# Side-chain replacements in a nanobody directed at an antirestriction protein

The target is an antirestriction protein from Enterobacterales: MNSTMISMQPVCYAAIYVEFFHNRAHVDELFRYWADELSDDYCGGSRHNRATGNPKWEGRRLSNGGFYLTPMSRLTYQVSVAGNGYEGIMTAEAFGITLSLFALCHIAERTEDDQDIHLYHALRNYAREHSESMEIMAAID

The starting binder is a nanobody of 114 residues: QVQLVESGGGLVQAGGSLRLSCAASGSISSFRAIGWYRQAPGKQRELVAAILRGDRLYYADSVKGRFTLSRDNAKNTVYLQMNSLKPEDTAVYYCNVDDYDSYWGQGTQVTVSS

The predicted pose of the binder on its target:
Amino acid sequence: MNSTMISMQPVCYAAIYVEFFHNRAHVDELFRYWADELSDDYCGGSRHNRATGNPKWEGRRLSNGGFYLTPMSRLTYQVSVAGNGYEGIMTAEAFGITLSLFALCHIAERTEDDQDIHLYHALRNYAREHSESMEIMAAID
Amino acid sequence: QVQLVESGGGLVQAGGSLRLSCAASGSISSFRAIGWYRQAPGKQRELVAAILRGDRLYYADSVKGRFTLSRDNAKNTVYLQMNSLKPEDTAVYYCNVDDYDSYWGQGTQVTVSS
């Protein structure tokens, strides 16, 4: 029986960038790319945020060594996944997990680095335990 | 415009319980989400619990199993029952309603002494 719970700690974006991206250029662009691909609310949420540039992002560190990034422009996001037809409303946390899974999968495919593959799976394990797991797992399926 | 009024905060010893209420000036049955954020001094505001359209519930990991979110649509009120309170739960708790626009209450202080 495995009853280990994965805990989440909010952290600032800069801590994630140093710890997990090792200051690699343009890696954060993949997270923004997937946020924009998955939800019209990210670019078209509050119109005020669009006029002033990128919305604020925050980091989440996981006790199993994983992480995800969450945009903080809205409480909820309307999510659409063209490839599998998923449509639904997610909290900002679930949306952050979902877009980060797409981004980490993209990174791992490019690098084939064991650490990047581990980061994807660490977040995926957390997603299975999340209160919105059914929505997240459907979106990434 | 929707006005939100929080109540039920206060001082409580660790292990105790509090029930927060958020009364809305209009119907809450059609919003994308309604729920609670909290912010401790020196920390970022975090989502605690929300009811999403379709009656789906969200709870932050740190409160799962201890906090219960419910609503009474006839009274346009959302409740957060907080049990087994810990000093780490000390924060200002804000009610939030999300739809096309986002509406916030003024906040209610919760202090949990050890």
């Amino acid at each position: 029986m495995n009853s280990t719970m994965i805990s989440m700690q909010p952290v600032c974006y800069a801590a994630i960038y140093v710890e997990f991206f090792h200051n690699r250029a343009h890696v954060d662009e993949l997270f923004r790319y997937w946020a924009d691909e998955l939800s019209d609310d990210y670019c078209g949420g509050s119109r005020h945020n669009r006029a002033t540039g990128n919305p604020k992002w925050e980091g989440r560190r996981l006790s199993n060594g994983g992480f995800y990034l969450t945009p903080m422009s809205r409480l909820t996001y309307q999510v659409s996944v063209a490839g599998n037809g998923y449509e639904g409303i997610m909290t900002a946390e679930a949306f952050g997990i979902t877009l980060s899974l797409f981004a980490l999968c993209h990174i791992a495919e490019r690098t084939e680095d064991d650490q990047d593959i581990h980061l994807y799976h660490a977040l995926r394990n957390y997603a299975r335990e999340h209160s919105e797991s059914m929505e997240i797992m459907a979106a990434i399926d | 415009q929707v006005q939100l009024v929080e109540s039920g905060g206060g001082l409580v010893q660790a292990g105790g319980s509090l029930r927060l209420s958020c009364a809305a000036s209009g119907s809450i049955s059609s919003f994308r989400a309604i729920g609670w954020y909290r912010q401790a001094p020196g920390k970022q505001r975090e989502l605690v619990a929300a009811i999403l359209r379709g009656d789906r519930l969200y709870y932050a990991d740190s409160v799962k199993g201890r906090f219960t979110l419910s609503r009474d649509n006839a009274k346009n009120t959302v409740y957060l029952q907080m049990n087994s309170l810990k000093p780490e739960d000390t924060a200002v708790y804000y009610c939030n309603v999300d739809d096309y626009d986002s509406y916030w209450g003024q906040g209610t202080q919760v202090t949990v002494s050890s």

The site takes in the target's loop residues Arg74 and Leu75, strand residues Thr76, Ile89 and Thr91, and an acidic stretch of helix and loop from Tyr126 to Glu135. At the outset, the binder's CDR3 meets Arg74 through Thr76, CDR1 reaches Asp41 and Ile89, and CDR2 spans Ile89, Thr91 and the acidic stretch, with the framework adding further contacts. Numbering is sequential along each chain and follows no antibody scheme.

All structures and outcomes here are computed predictions, and real binding may differ. Each mutant is compared with its parent, the best design up to that point.

1. Where Asp98Thr is made in CDR3, predicted affinity slips. The aspartate forms a salt bridge with target Arg74, lies against Leu75 and hydrogen-bonds to both backbone and side chain of Thr76. The mutant cannot be placed reliably on the target, but a neutral hydroxyl is probably a poor substitute for that carboxylate.

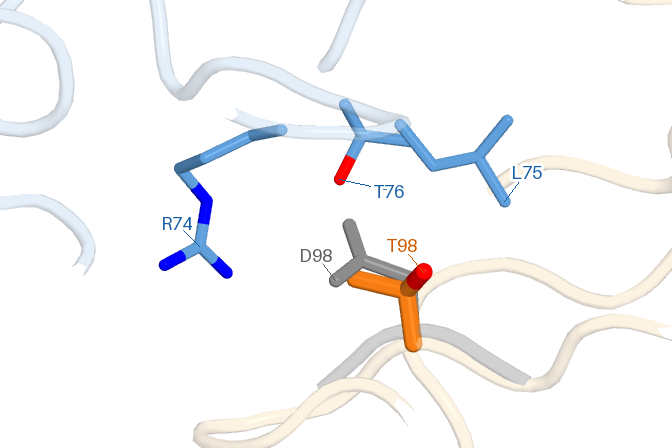
Asp98Thr overlaid on the parent's pose, with the old side chain gray, the new one orange, and target Arg74, Leu75 and Thr76 blue. Dashes in these pictures mark polar contacts in a single prediction; the text goes by what most predictions agree on, which may be fewer bonds.

2. For this binder, Asp98Glu with Tyr100Asp, both in CDR3, is predicted to help binding. Glu98, longer by a methylene, keeps the aspartate's interactions while adding packing against target Arg74 and a hydrogen bond to the Leu75 backbone. Binder Tyr100 only grazes Arg74, whereas Asp100 hydrogen-bonds to it through its own backbone. Binder Tyr58 also gains contact with target Glu132. Either longer reach or more negative charge near the arginine could be responsible, and both replacements pass into the new parent.

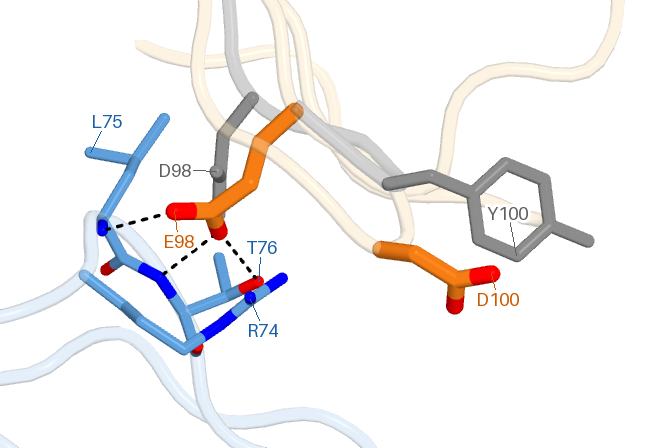
Asp98Glu and Tyr100Asp with target Arg74, Leu75 and Thr76.

3. In the CDR2 mutant carrying Leu52Thr and Tyr58Phe, modelled recognition of the target is far poorer than in the parent. Beforehand, Leu52 just brushes target Thr76 and Ile89, and Tyr58 rests on Thr91 and Glu132. No dependable pose emerges afterwards, and this pair alone cannot tell us which replacement does the damage.

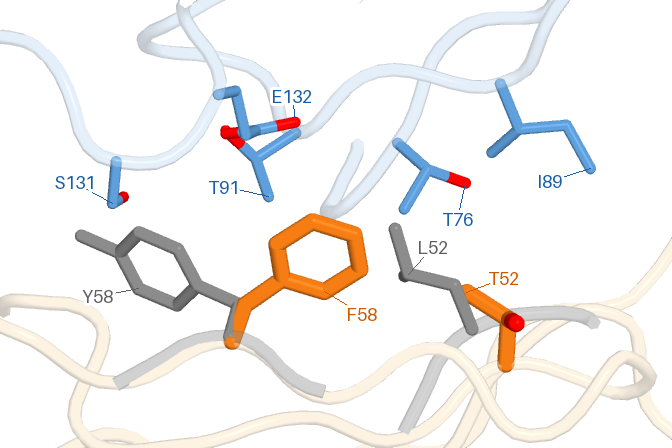
Leu52Thr and Tyr58Phe overlaid on the parent's pose, with target Thr76, Ile89, Thr91, Ser131 and Glu132.

4. After Tyr58Lys, the binder is expected to hold the target more loosely than the parent does. The lysine leaves target Thr91, stays against Glu132 and forms a salt bridge with Glu135. Elsewhere in the binder, Leu47 loses Thr91, Arg56 loses its bridge to Glu132, and Glu98 gains packing on Thr76. These exchanges point to no single cause, but a complementary charge is evidently not enough.

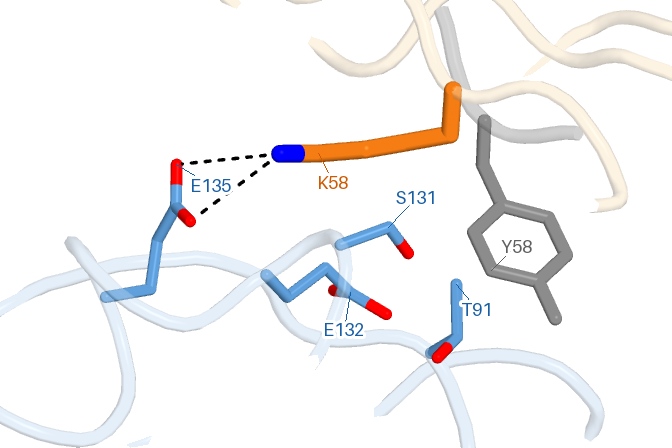
Tyr58Lys with target Thr91, Ser131, Glu132 and Glu135.

5. Next to the parent, the Arg32Ser mutant is predicted to bind worse. This CDR1 arginine, although close to the like charge of target Arg74, pairs with Asp41, hydrogen-bonds to Thr76 and leans on Ile89. Serine seems too short for this work and only skims the surface. Binder Arg53 gains a hydrogen bond to target Gln78, while binder Tyr58 comes off Thr91.

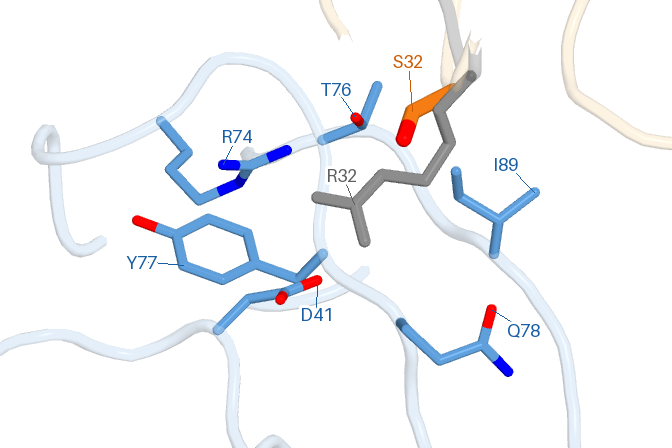
Arg32Ser with target Asp41, Arg74, Thr76, Tyr77, Gln78 and Ile89.

6. Where Glu98Lys is made, computed affinity falls steeply, and the binder's placement becomes uncertain. The glutamate pairs with target Arg74 and hydrogen-bonds to Leu75 and Thr76. Lysine's ammonium group cannot accept hydrogen bonds and would presumably repel the arginine.

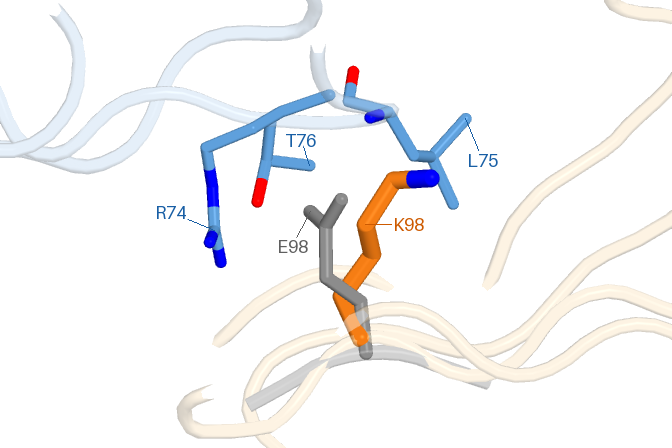
Glu98Lys overlaid on the parent's pose, with target Arg74, Leu75 and Thr76.

7. For this binder, Tyr58Phe alone is predicted to be roughly neutral, and the parent stays. The ring still lies on target Thr91 and Glu132 and now meets Ser131, so the hydroxyl looks dispensable. That implicates Leu52Thr in mutant 3, alone or in combination, though the light contacts of Leu52 do not explain so large a loss.

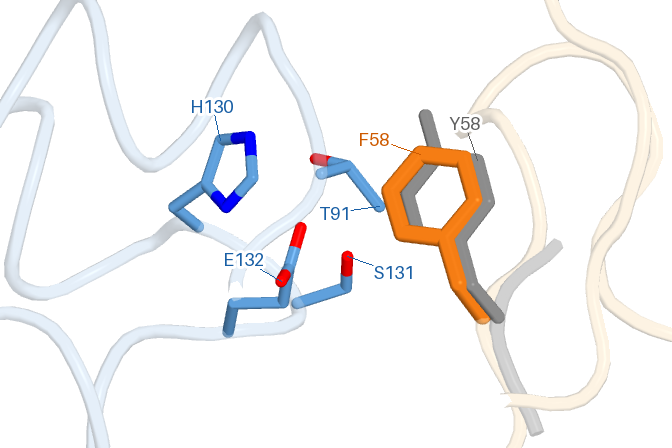
Tyr58Phe with target Thr91, His130, Ser131 and Glu132.

8. In the Tyr59Asn mutant, modelled recognition is about equal to the parent's. This CDR2 tyrosine only grazes target Ser131, and asparagine finds no lasting partner, so there is apparently little to lose. Tyr59 is retained.

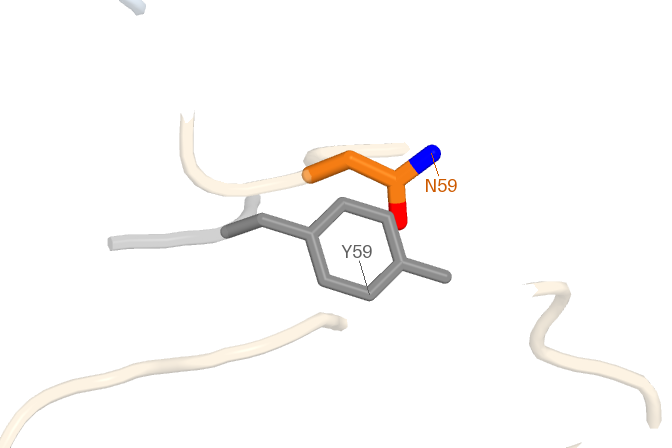
Tyr59Asn, with no target residue near enough to draw.

9. After Tyr58Leu, the binder is expected to hold on more tightly, and this becomes the parent. Leucine remains against target Glu132, but both it and binder Leu47 lose the packing on Thr91. The contacts do not account for the gain; perhaps something less bulky than a ring sits more easily here.

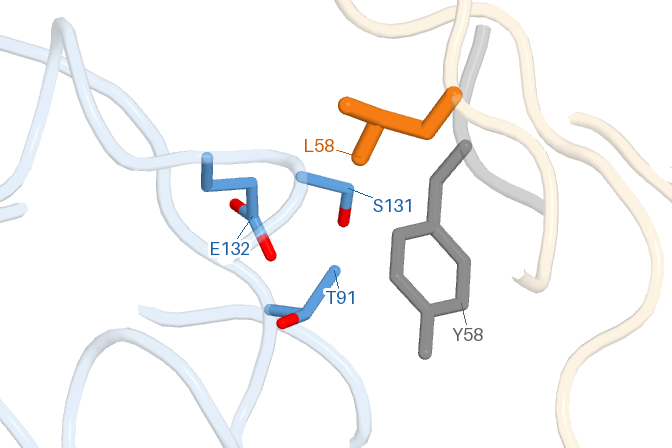
Tyr58Leu with target Thr91, Ser131 and Glu132.

10. Next to the parent, the CDR3 mutant Asp99Phe is predicted to bind about equally well. Asp99 hydrogen-bonds to target Arg74 through its own backbone, while phenylalanine makes only glancing contact. Tolerance of so different a residue suggests that this side chain contributes little. The replacement is not kept.

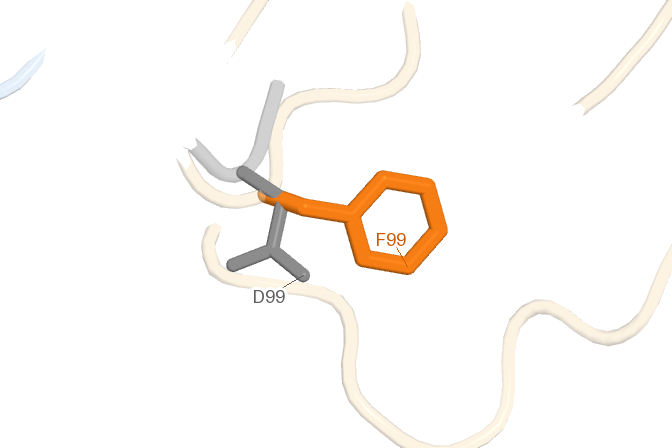
Asp99Phe, with no target residue close enough to show.

11. Where Leu58Gln is made, predicted affinity drops. Glutamine preserves the packing on target Glu132 and adds a hydrogen bond to Ser131. That bond may not repay the cost of desolvating and ordering a longer, polar side chain.

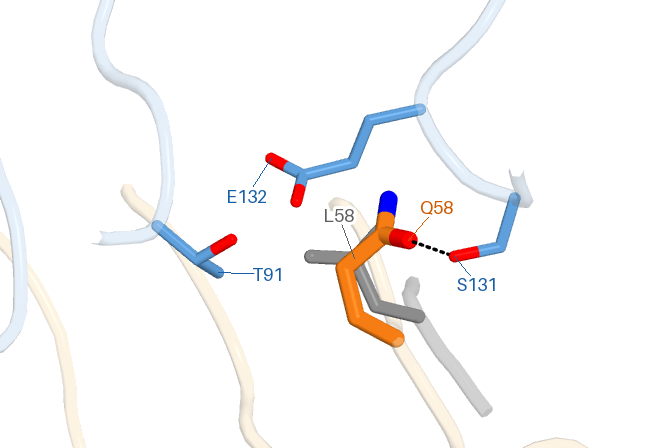
Leu58Gln with target Thr91, Ser131 and Glu132.

12. For this binder, Arg32His in CDR1 with Asn96Asp in CDR3 is predicted to hinder binding severely, leaving no trustworthy pose. Histidine, shorter and mostly neutral, probably cannot reproduce the arginine's links to target Asp41, Thr76 and Ile89. Asn96 scarcely meets target Leu75, but a charge beside that leucine could also be costly, so the blame cannot be apportioned.

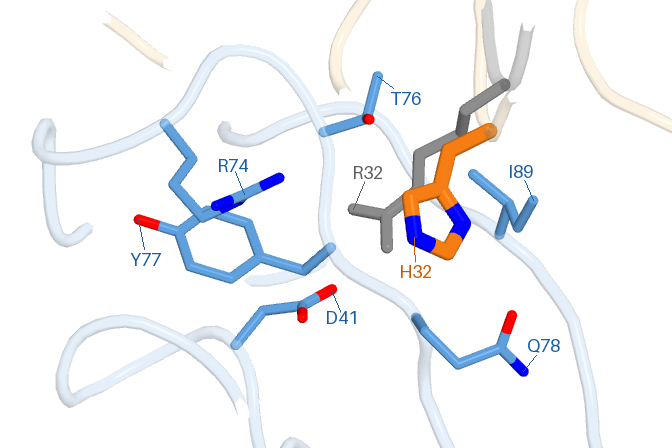
Arg32His overlaid on the parent's pose, with target Asp41, Arg74, Thr76, Tyr77, Gln78 and Ile89.

13. In the Arg56Ile mutant, computed recognition is far poorer than in the parent. This CDR2 arginine hydrogen-bonds to the backbone of target Ile89, pairs with Glu132 and lies along Glu135. The mutant's contacts are uncertain, but isoleucine offers neither the charge nor the side-chain donors, which likely explains the loss.

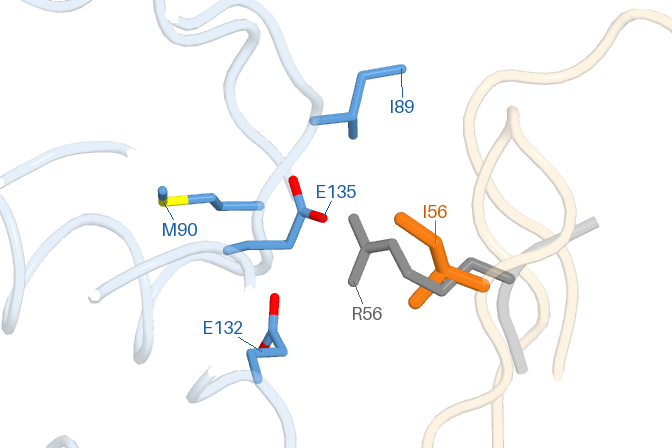
Arg56Ile with target Ile89, Met90, Glu132 and Glu135.

14. After Leu58Asp, the binder's predicted hold is looser than the parent's. Aspartate gains a hydrogen bond to target Ser131 and, like leucine, sits against Glu132. Repulsion between the two carboxylates plausibly outweighs the new bond.

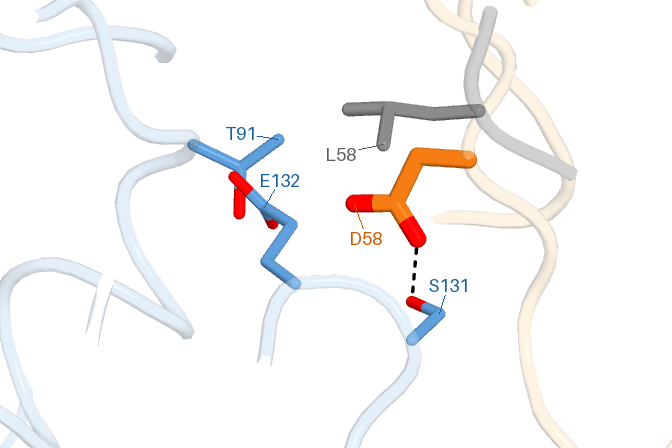
Leu58Asp with target Thr91, Ser131 and Glu132.

15. Next to the parent, the Leu58Ser mutant is predicted to bind far better, and it is carried forward. Serine keeps the contact with target Glu132 and adds a hydrogen bond to it. Binder Arg32 gains a hydrogen bond to target Thr76 and packing on Tyr77, and binder Leu47 returns to Thr91, although binder Arg56 gives up its bridge to Glu132. A small, neutral donor may suit the glutamate while letting the wider interface settle.

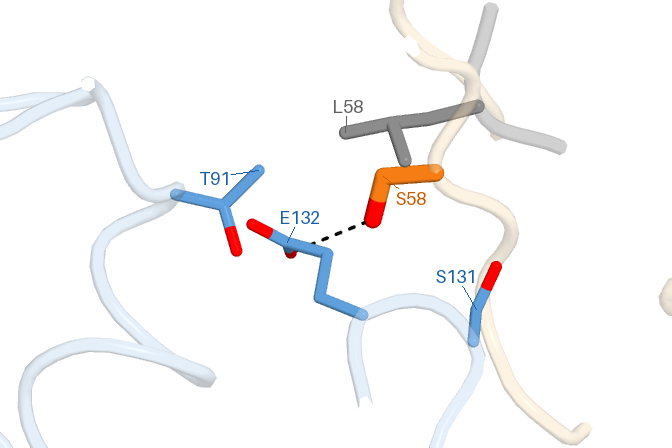
Leu58Ser with target Thr91, Ser131 and Glu132.

16. Where Arg32Lys is made, modelled affinity declines. Lysine retains the salt bridge to target Asp41 and the contact with Ile89, but loses the hydrogen bonds to Thr76 and the packing on Tyr77. Binder Arg56 also lets go of the Ile89 backbone. Arginine's flat guanidinium group, with its several donors, appears to supply more than charge.

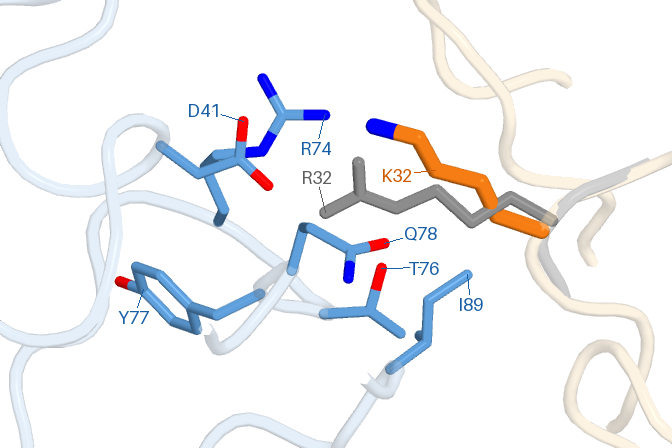
Arg32Lys with target Asp41, Arg74, Thr76, Tyr77, Gln78 and Ile89.

17. In the mutant combining Arg56Gln and Tyr59Ser, predicted recognition is poorer than in the parent. Gln56 still touches target Glu135 but lacks the salt bridge that arginine now makes there, as well as the bond to the Ile89 backbone. Binder residue 59 hydrogen-bonds through its backbone to target Ser131 with either side chain. The lost contacts are at position 56, though the two replacements are not tested separately.

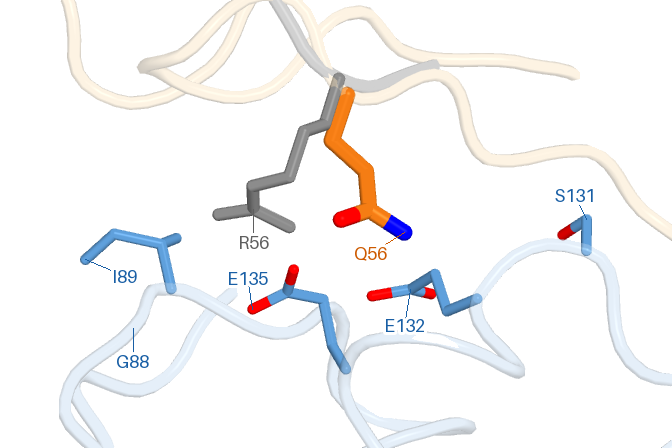
Arg56Gln with target Gly88, Ile89, Ser131, Glu132 and Glu135.

The best design overall is mutant 15, which carries Tyr58Ser, Asp98Glu and Tyr100Asp relative to the start. It is predicted to bind far better than the starting nanobody, through a confidently modelled interface.

Its sequence is: QVQLVESGGGLVQAGGSLRLSCAASGSISSFRAIGWYRQAPGKQRELVAAILRGDRLSYADSVKGRFTLSRDNAKNTVYLQMNSLKPEDTAVYYCNVEDDDSYWGQGTQVTVSS

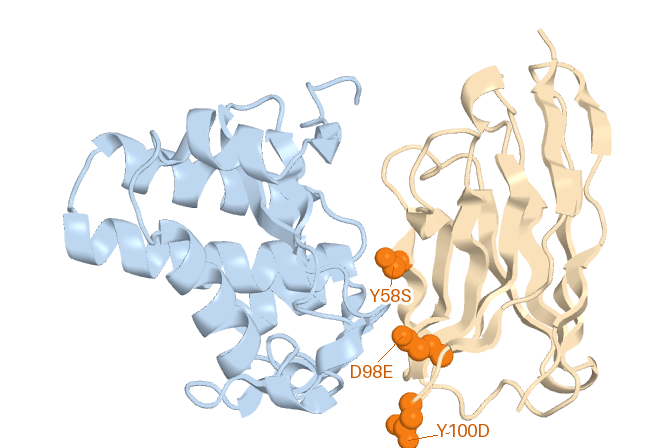
The final complex, with the target pale blue, the binder pale orange and side chains that differ from the start as orange spheres.

For this target, the predictions favor a carboxylate at binder position 98, facing target Arg74 through Thr76, best as Glu98 together with Asp100. They favor arginine at 32, reaching target Asp41 and Thr76, and at 56, between the target's Ile89 backbone and its acidic stretch. At 58 they prefer small, uncharged serine beside target Glu132. Around these, binder Tyr37 and Trp104 cover target Leu75, and binder Leu47 and Leu52 cover Thr91. The side chains at 59 and 99 look tolerant of change.

The predictions argue against removing or reversing the charge at 98, replacing either arginine (even with lysine at 32), putting lysine, glutamine or aspartate at 58, and probably threonine at 52. An extra hydrogen bond or salt bridge seems to help only when the side chain's size and charge also suit its neighbors.